Designing a minibinder for ribosome-recycling factor

The starting design is a 70-residue minibinder that rests two helices against ribosome-recycling factor from Nostoc sp. Every structure and outcome here is a computed prediction, not an experimental measurement.

Target sequence: MKLAEAESKMQHTVEATQRAFNTIRTGRANASLLDKVLVDYYGSPTPLKSLANISTPDATTILIQPYDKSSLNIVEKAISLSDVGLTPSNDGAVIRLNIPPLTSDRRKELVKIAAKYAEEGRVAIRNIRRDAVDSIRKLEKNAEVSEDEAKDQQDKLQKLTNKYTARIDELLVEKEKDISTV

Starting design: SDEVQKAYNAIKDLHKEMLNAEGISKEAKPEGARIHWEAVNIYENYDDPEEAVEQIKELYQQLYDLFASQ

On the binder's first helix, K12, K16, L19 and N20 gather around target Y67. On its second, K26, K29 and P30 meet target Y42, and K29 forms a salt bridge with target D68. Farther along, binder A33, H36, W37, V40 and E44 cover target Y41, P47, K49 and S50. Each new design mutates the best binder so far, called the parent.

Relative to the starting design, is K29H predicted to bind more tightly or more loosely?

Result: Far more loosely. In the parent, K29 lies against target Y41 and Y42, hydrogen-bonds to the latter and pairs with target D68. The mutant cannot be placed reliably. Histidine is shorter and mostly uncharged, so it probably cannot do these jobs.

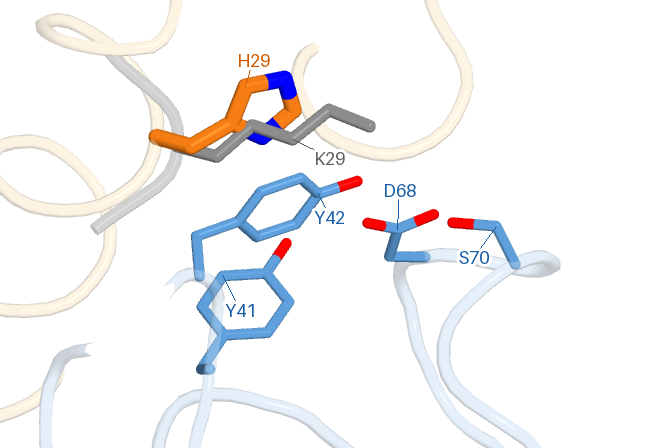
K29H overlaid on the parent's pose near target Y41, Y42, D68 and S70, with the old side chain gray, the new one orange and target residues blue. Here and below, any dashes link polar atoms that lie close in one sampled model; the text goes by what most predictions agree on, which may be fewer bonds.

Does L19H + A33L reduce predicted affinity?

Result: Yes, sharply. Binder L19 normally touches target Y67 and D68, while A33 sits against target Y41. No dependable binding pose emerges after the change. A polar ring at 19 or extra bulk at 33 could be responsible.

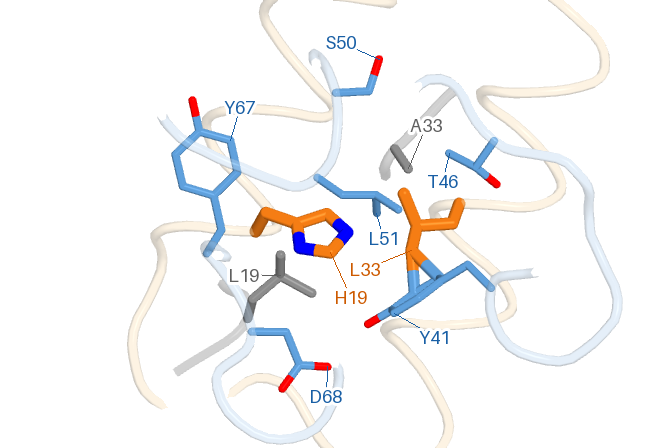
L19H + A33L with target Y41, T46, S50, L51, Y67 and D68.

Should we expect K16Y + N20M to keep, gain or lose binding?

Result: It is likely to lose a great deal. In the parent's first helix, K16 lies along target Y67, and N20 hydrogen-bonds to that residue's backbone. Methionine cannot replace this bond, but the mutant's placement is uncertain and neither mutation can be blamed alone.

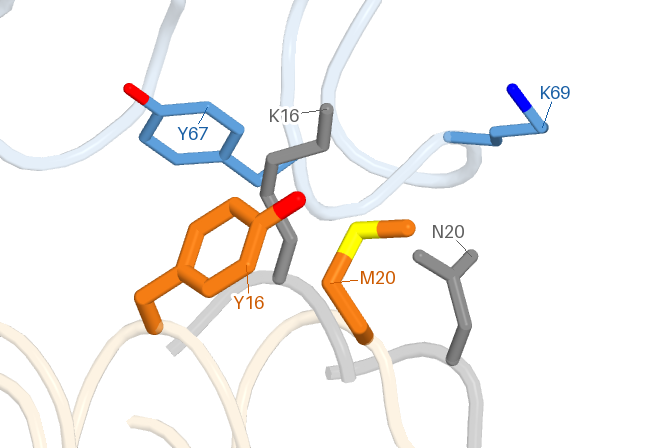
K16Y + N20M beside target Y67 and K69.

Is I42T modelled as a tighter or a looser binder than the parent?

Result: Neither; predicted affinity is about the same. Neither isoleucine nor threonine at this second-helix position makes lasting contact with the target, which may explain the tolerance. Binder P30 picks up a contact with target S44, but the parent stays.

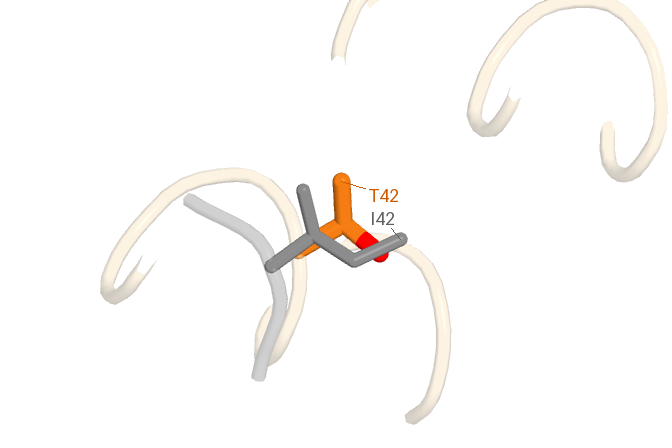
I42T, with no target residue near enough to draw.

Does H15F + P30K lower the computed affinity?

Result: No, it raises it. On the first helix, H15 only grazes target S50 and Y67, whereas F15 packs against the tyrosine. On the second, K30 keeps proline's contact with target Y42 and also reaches target S44. Binder K29 trades its hydrogen bond to target Y42 for one to target S70, while H36 and W37 lose some packing. A more hydrophobic ring and a longer side chain could both help. This design becomes the parent.

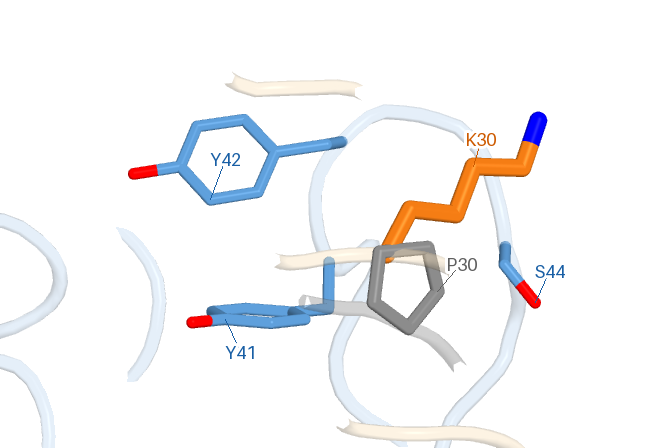
P30K with target Y41, Y42 and S44.

Is K30M + H36N expected to keep, gain or lose binding?

Result: It is likely to lose binding. M30 still touches target Y42 but no longer target S44. Farther along the helix, N36 keeps histidine's hydrogen bond to the backbone of target S50 but gives up its packing there. Either loss could matter.

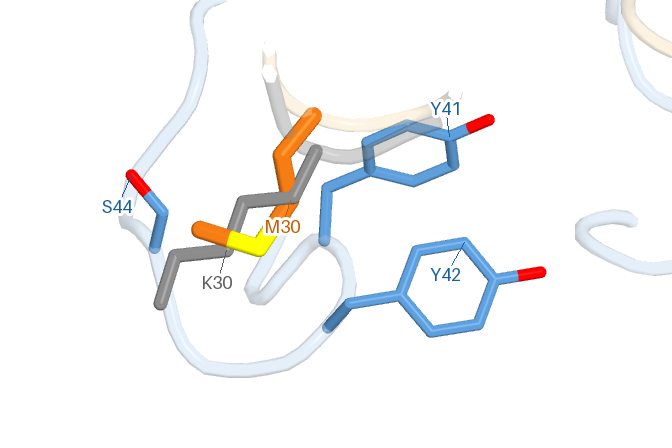
K30M with target Y41, Y42 and S44.

Does L19K make a tighter or a looser binder in the prediction?

Result: A much looser one. Leucine packs against target Y67 and D68, while the lysine design finds no convincing pose. This single mutation suggests that the site suits a nonpolar side chain, even with an acidic target residue nearby.

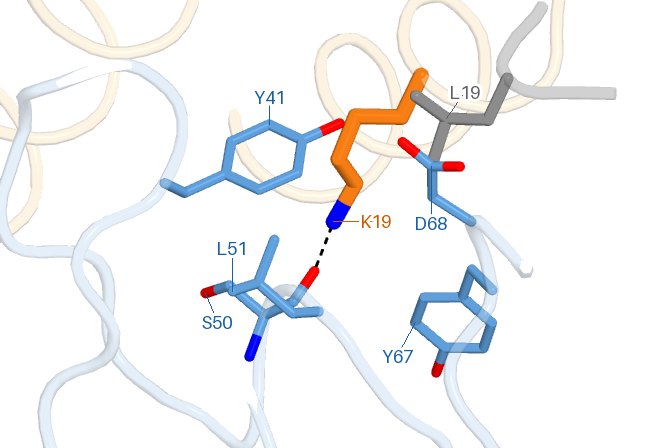
L19K with target Y41, S50, L51, Y67 and D68.

Does V40E reduce the expected affinity?

Result: Yes, greatly. On the second helix, V40 only brushes target S50. E40 gains a salt bridge with target K49, and binder K29 loses its hydrogen bond to target S70. These contacts do not readily explain so large a drop, though drawing a carboxylate out of water may cost more than the bridge returns.

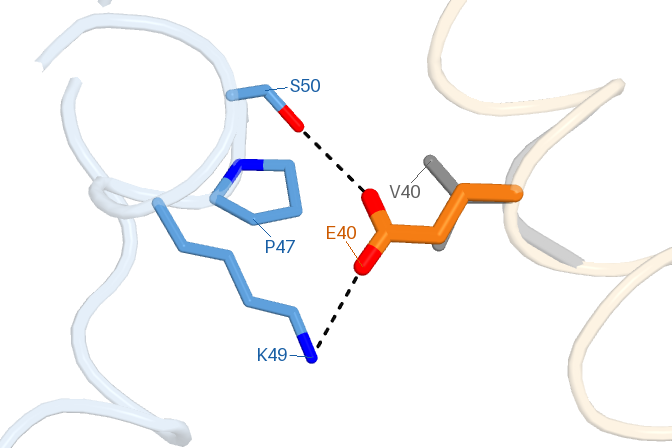
V40E near target P47, K49 and S50, with the parent overlaid on the new pose.

Would you expect F15Y to keep, gain or lose binding?

Result: It is likely to keep it. Tyrosine packs against target Y67 as phenylalanine does, so the added hydroxyl seems tolerated in this arrangement. Binder W37 gains contacts with target K49 and S50 without a clear benefit, and the parent keeps F15.

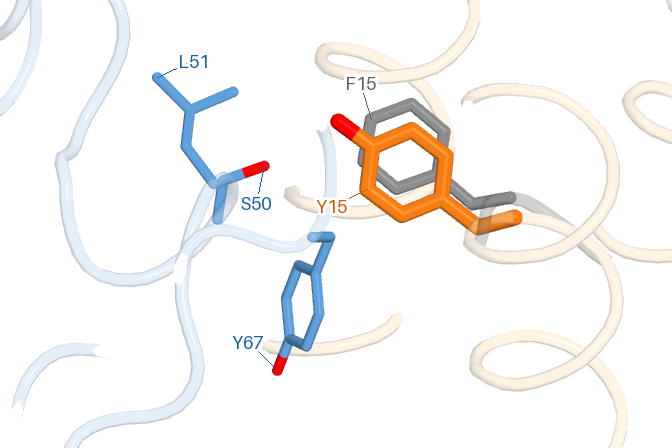
F15Y with target S50, L51 and Y67.

Is A33G + E44R predicted to bind more tightly or more loosely than the parent?

Result: Neither; it roughly matches it. Glycine gives up most of alanine's contact with target Y41, and arginine loses glutamate's salt bridge to target K49. The binder also shifts, moving F15 from target Y67 to target Y41 and L51. That new packing may offset the losses. The parent is unchanged.

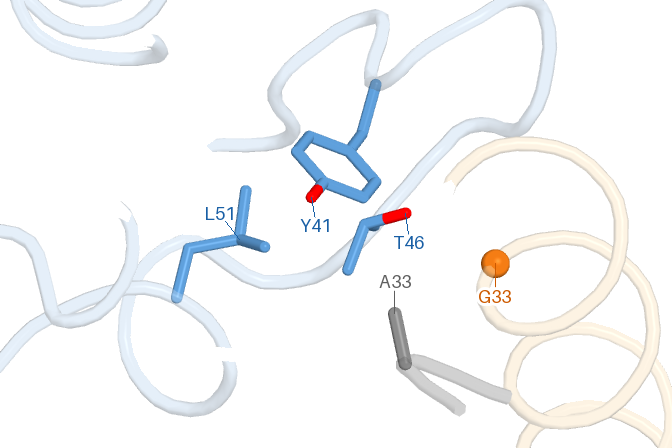
A33G with target Y41, T46 and L51.

Does L19F + E44K weaken predicted binding?

Result: Yes, severely. A bulky ring replaces the leucine beside target Y67 and D68, and a positive charge replaces the glutamate paired with target K49. Crowding and repulsion are both plausible, but there is no trustworthy pose in which to check either.

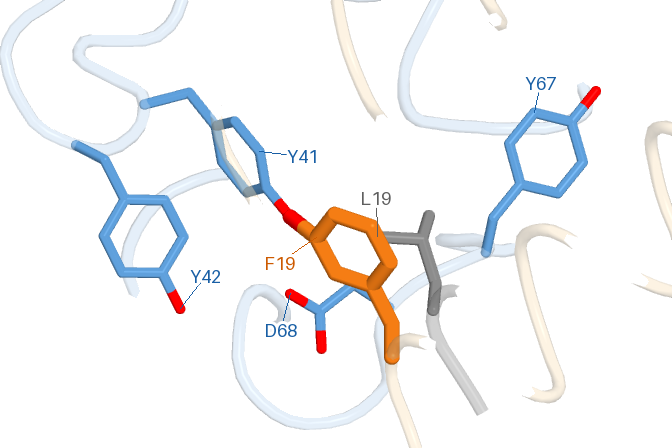
L19F with target Y41, Y42, Y67 and D68.

Is N41Q likely to keep, gain or lose binding?

Result: It is predicted to gain binding. Neither amide at this second-helix position holds a steady contact with the target, yet the pose shifts. Binder F15 leaves target Y67 to sit among target Y41, T46, S50 and L51, and binder L19 also reaches target Y41. Binder K29 loses its bond to target S70, and K30 lets go of target S44. Better nonpolar packing may account for the gain, although the contacts do not show how glutamine brings it about. This design becomes the parent.

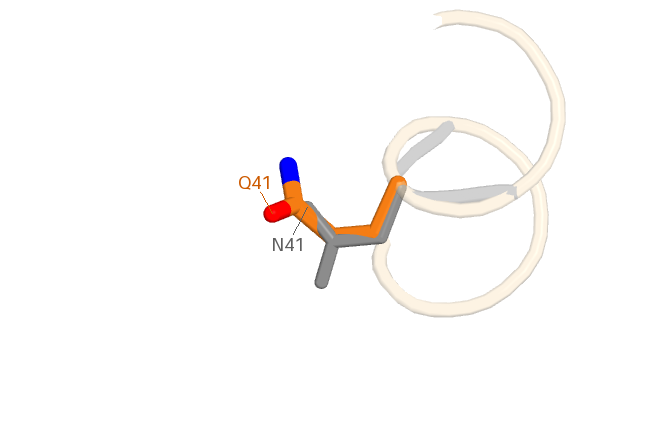
N41Q with the earlier binder overlaid on the new pose and no target residue near enough to draw.

Against this parent, is L19M modelled as tighter or looser?

Result: Looser. Leucine now touches target Y41, L51, Y67 and D68, of which methionine keeps only Y41 and D68. The binder moves, and F15 returns to target Y67. Hydrophobicity alone seems insufficient; leucine's branched shape probably matters too.

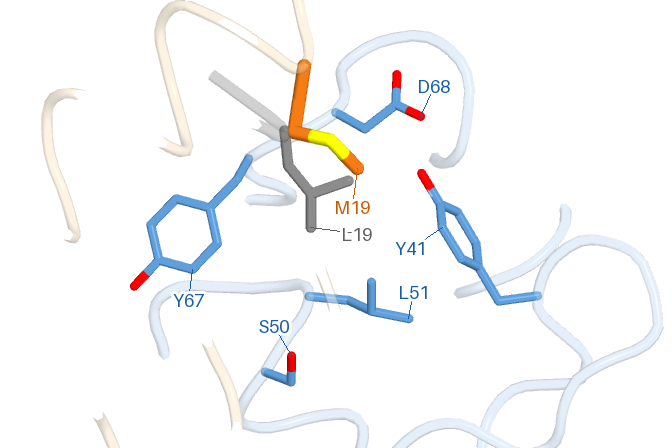
L19M with target Y41, S50, L51, Y67 and D68.

Does F15Y reduce predicted affinity in the parent carrying Q41?

Result: Yes, it does. Tyrosine leaves the patch formed by target Y41, T46, S50 and L51 for target Y67, and binder L19 loses target Y41 and L51. The hydroxyl may fit poorly in that patch, which would explain why the same mutation is harmless when the ring already lies against target Y67.

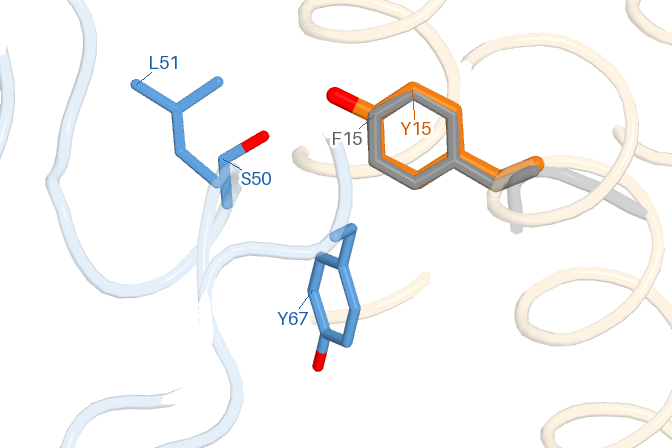
F15Y near target S50, L51 and Y67, with the parent overlaid on the new pose.

Should we expect F15H + K30P to keep, gain or lose binding?

Result: It is likely to lose heavily. These mutations restore two starting residues, leaving only N41Q. P30 still meets target Y42, but the pose shifts, H15 merely skims target S50 and Y67, and L19 parts from target Y41 and L51. The parent's packing apparently needs F15, K30 or both.

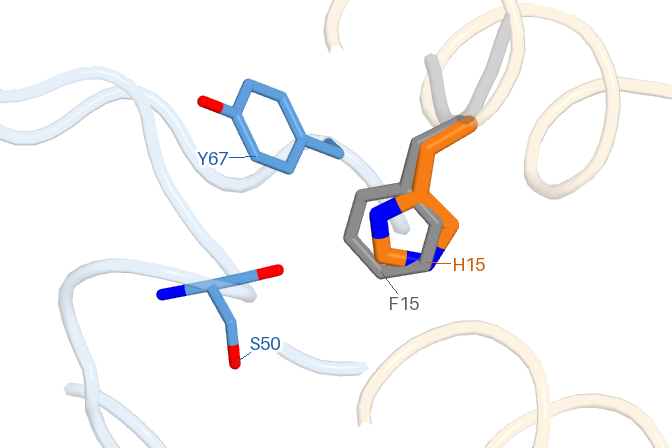
F15H near target S50 and Y67, with the parent overlaid on the new pose.

Is F15E + R34K a tighter or a looser binder in the prediction?

Result: Looser. Glutamate holds none of phenylalanine's contacts, while binder position 34 only grazes target S44 with either side chain. Binder L19 and K29 also lose some packing. Losing the ring is the likelier cause, though the two mutations are not tested separately.

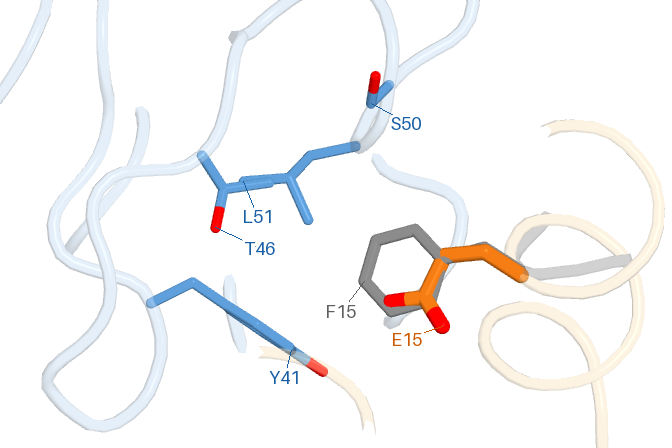
F15E with target Y41, T46, S50 and L51.

Does L19F + K30R reduce the computed affinity?

Result: Yes, by a wide margin. F19 keeps target Y41, L51 and D68 but loses target Y67. R30 touches target Y42 as lysine does, and K29 stops packing against target D68. Both designs containing L19F fare badly, which suggests the ring is a poor fit, although each carries a second mutation.

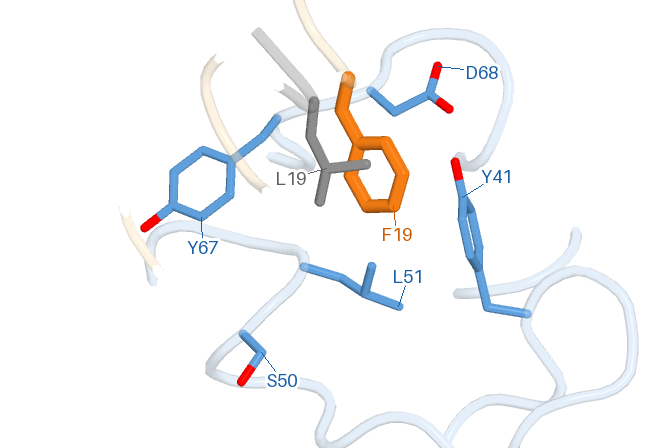
L19F with target Y41, S50, L51, Y67 and D68.

The best design overall is H15F + P30K + N41Q. It is predicted to bind far better than the starting design, and its interface is modelled with confidence.

Final design: SDEVQKAYNAIKDLFKEMLNAEGISKEAKKEGARIHWEAVQIYENYDDPEEAVEQIKELYQQLYDLFASQ

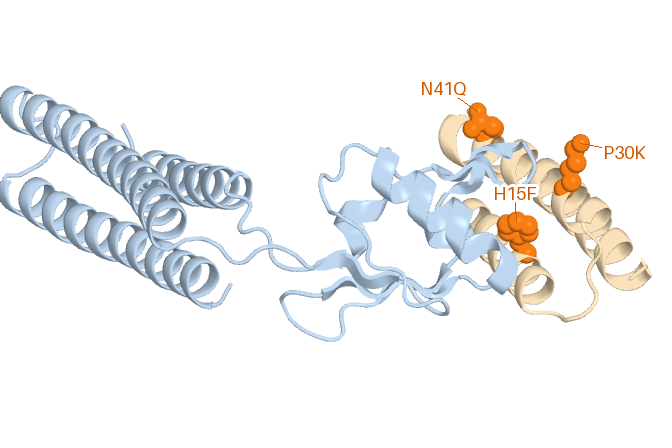
The final complex, with the target pale blue, the binder pale orange and the side chains that differ from the start as orange spheres.

For this target, the predictions favor a nonpolar center on the binder's first helix: phenylalanine at 15 against target Y41, T46, S50 and L51, and leucine at 19 among target Y41, L51, Y67 and D68. Beside them, binder K16 and N20 hold target Y67. On the second helix, they favor a long, positive lysine at 29, lying across target Y41 and Y42 and pairing with target D68. Binder K30, a small A33 and H36 add contacts with target Y42, Y41 and S50 respectively, and glutamine at binder position 41 appears to help indirectly.

The predictions argue against replacing binder L19, even with methionine, against polar groups at 15 once the ring sits by target L51, and against histidine at 29. They also disfavor glutamate at 40, despite the salt bridge it makes with target K49.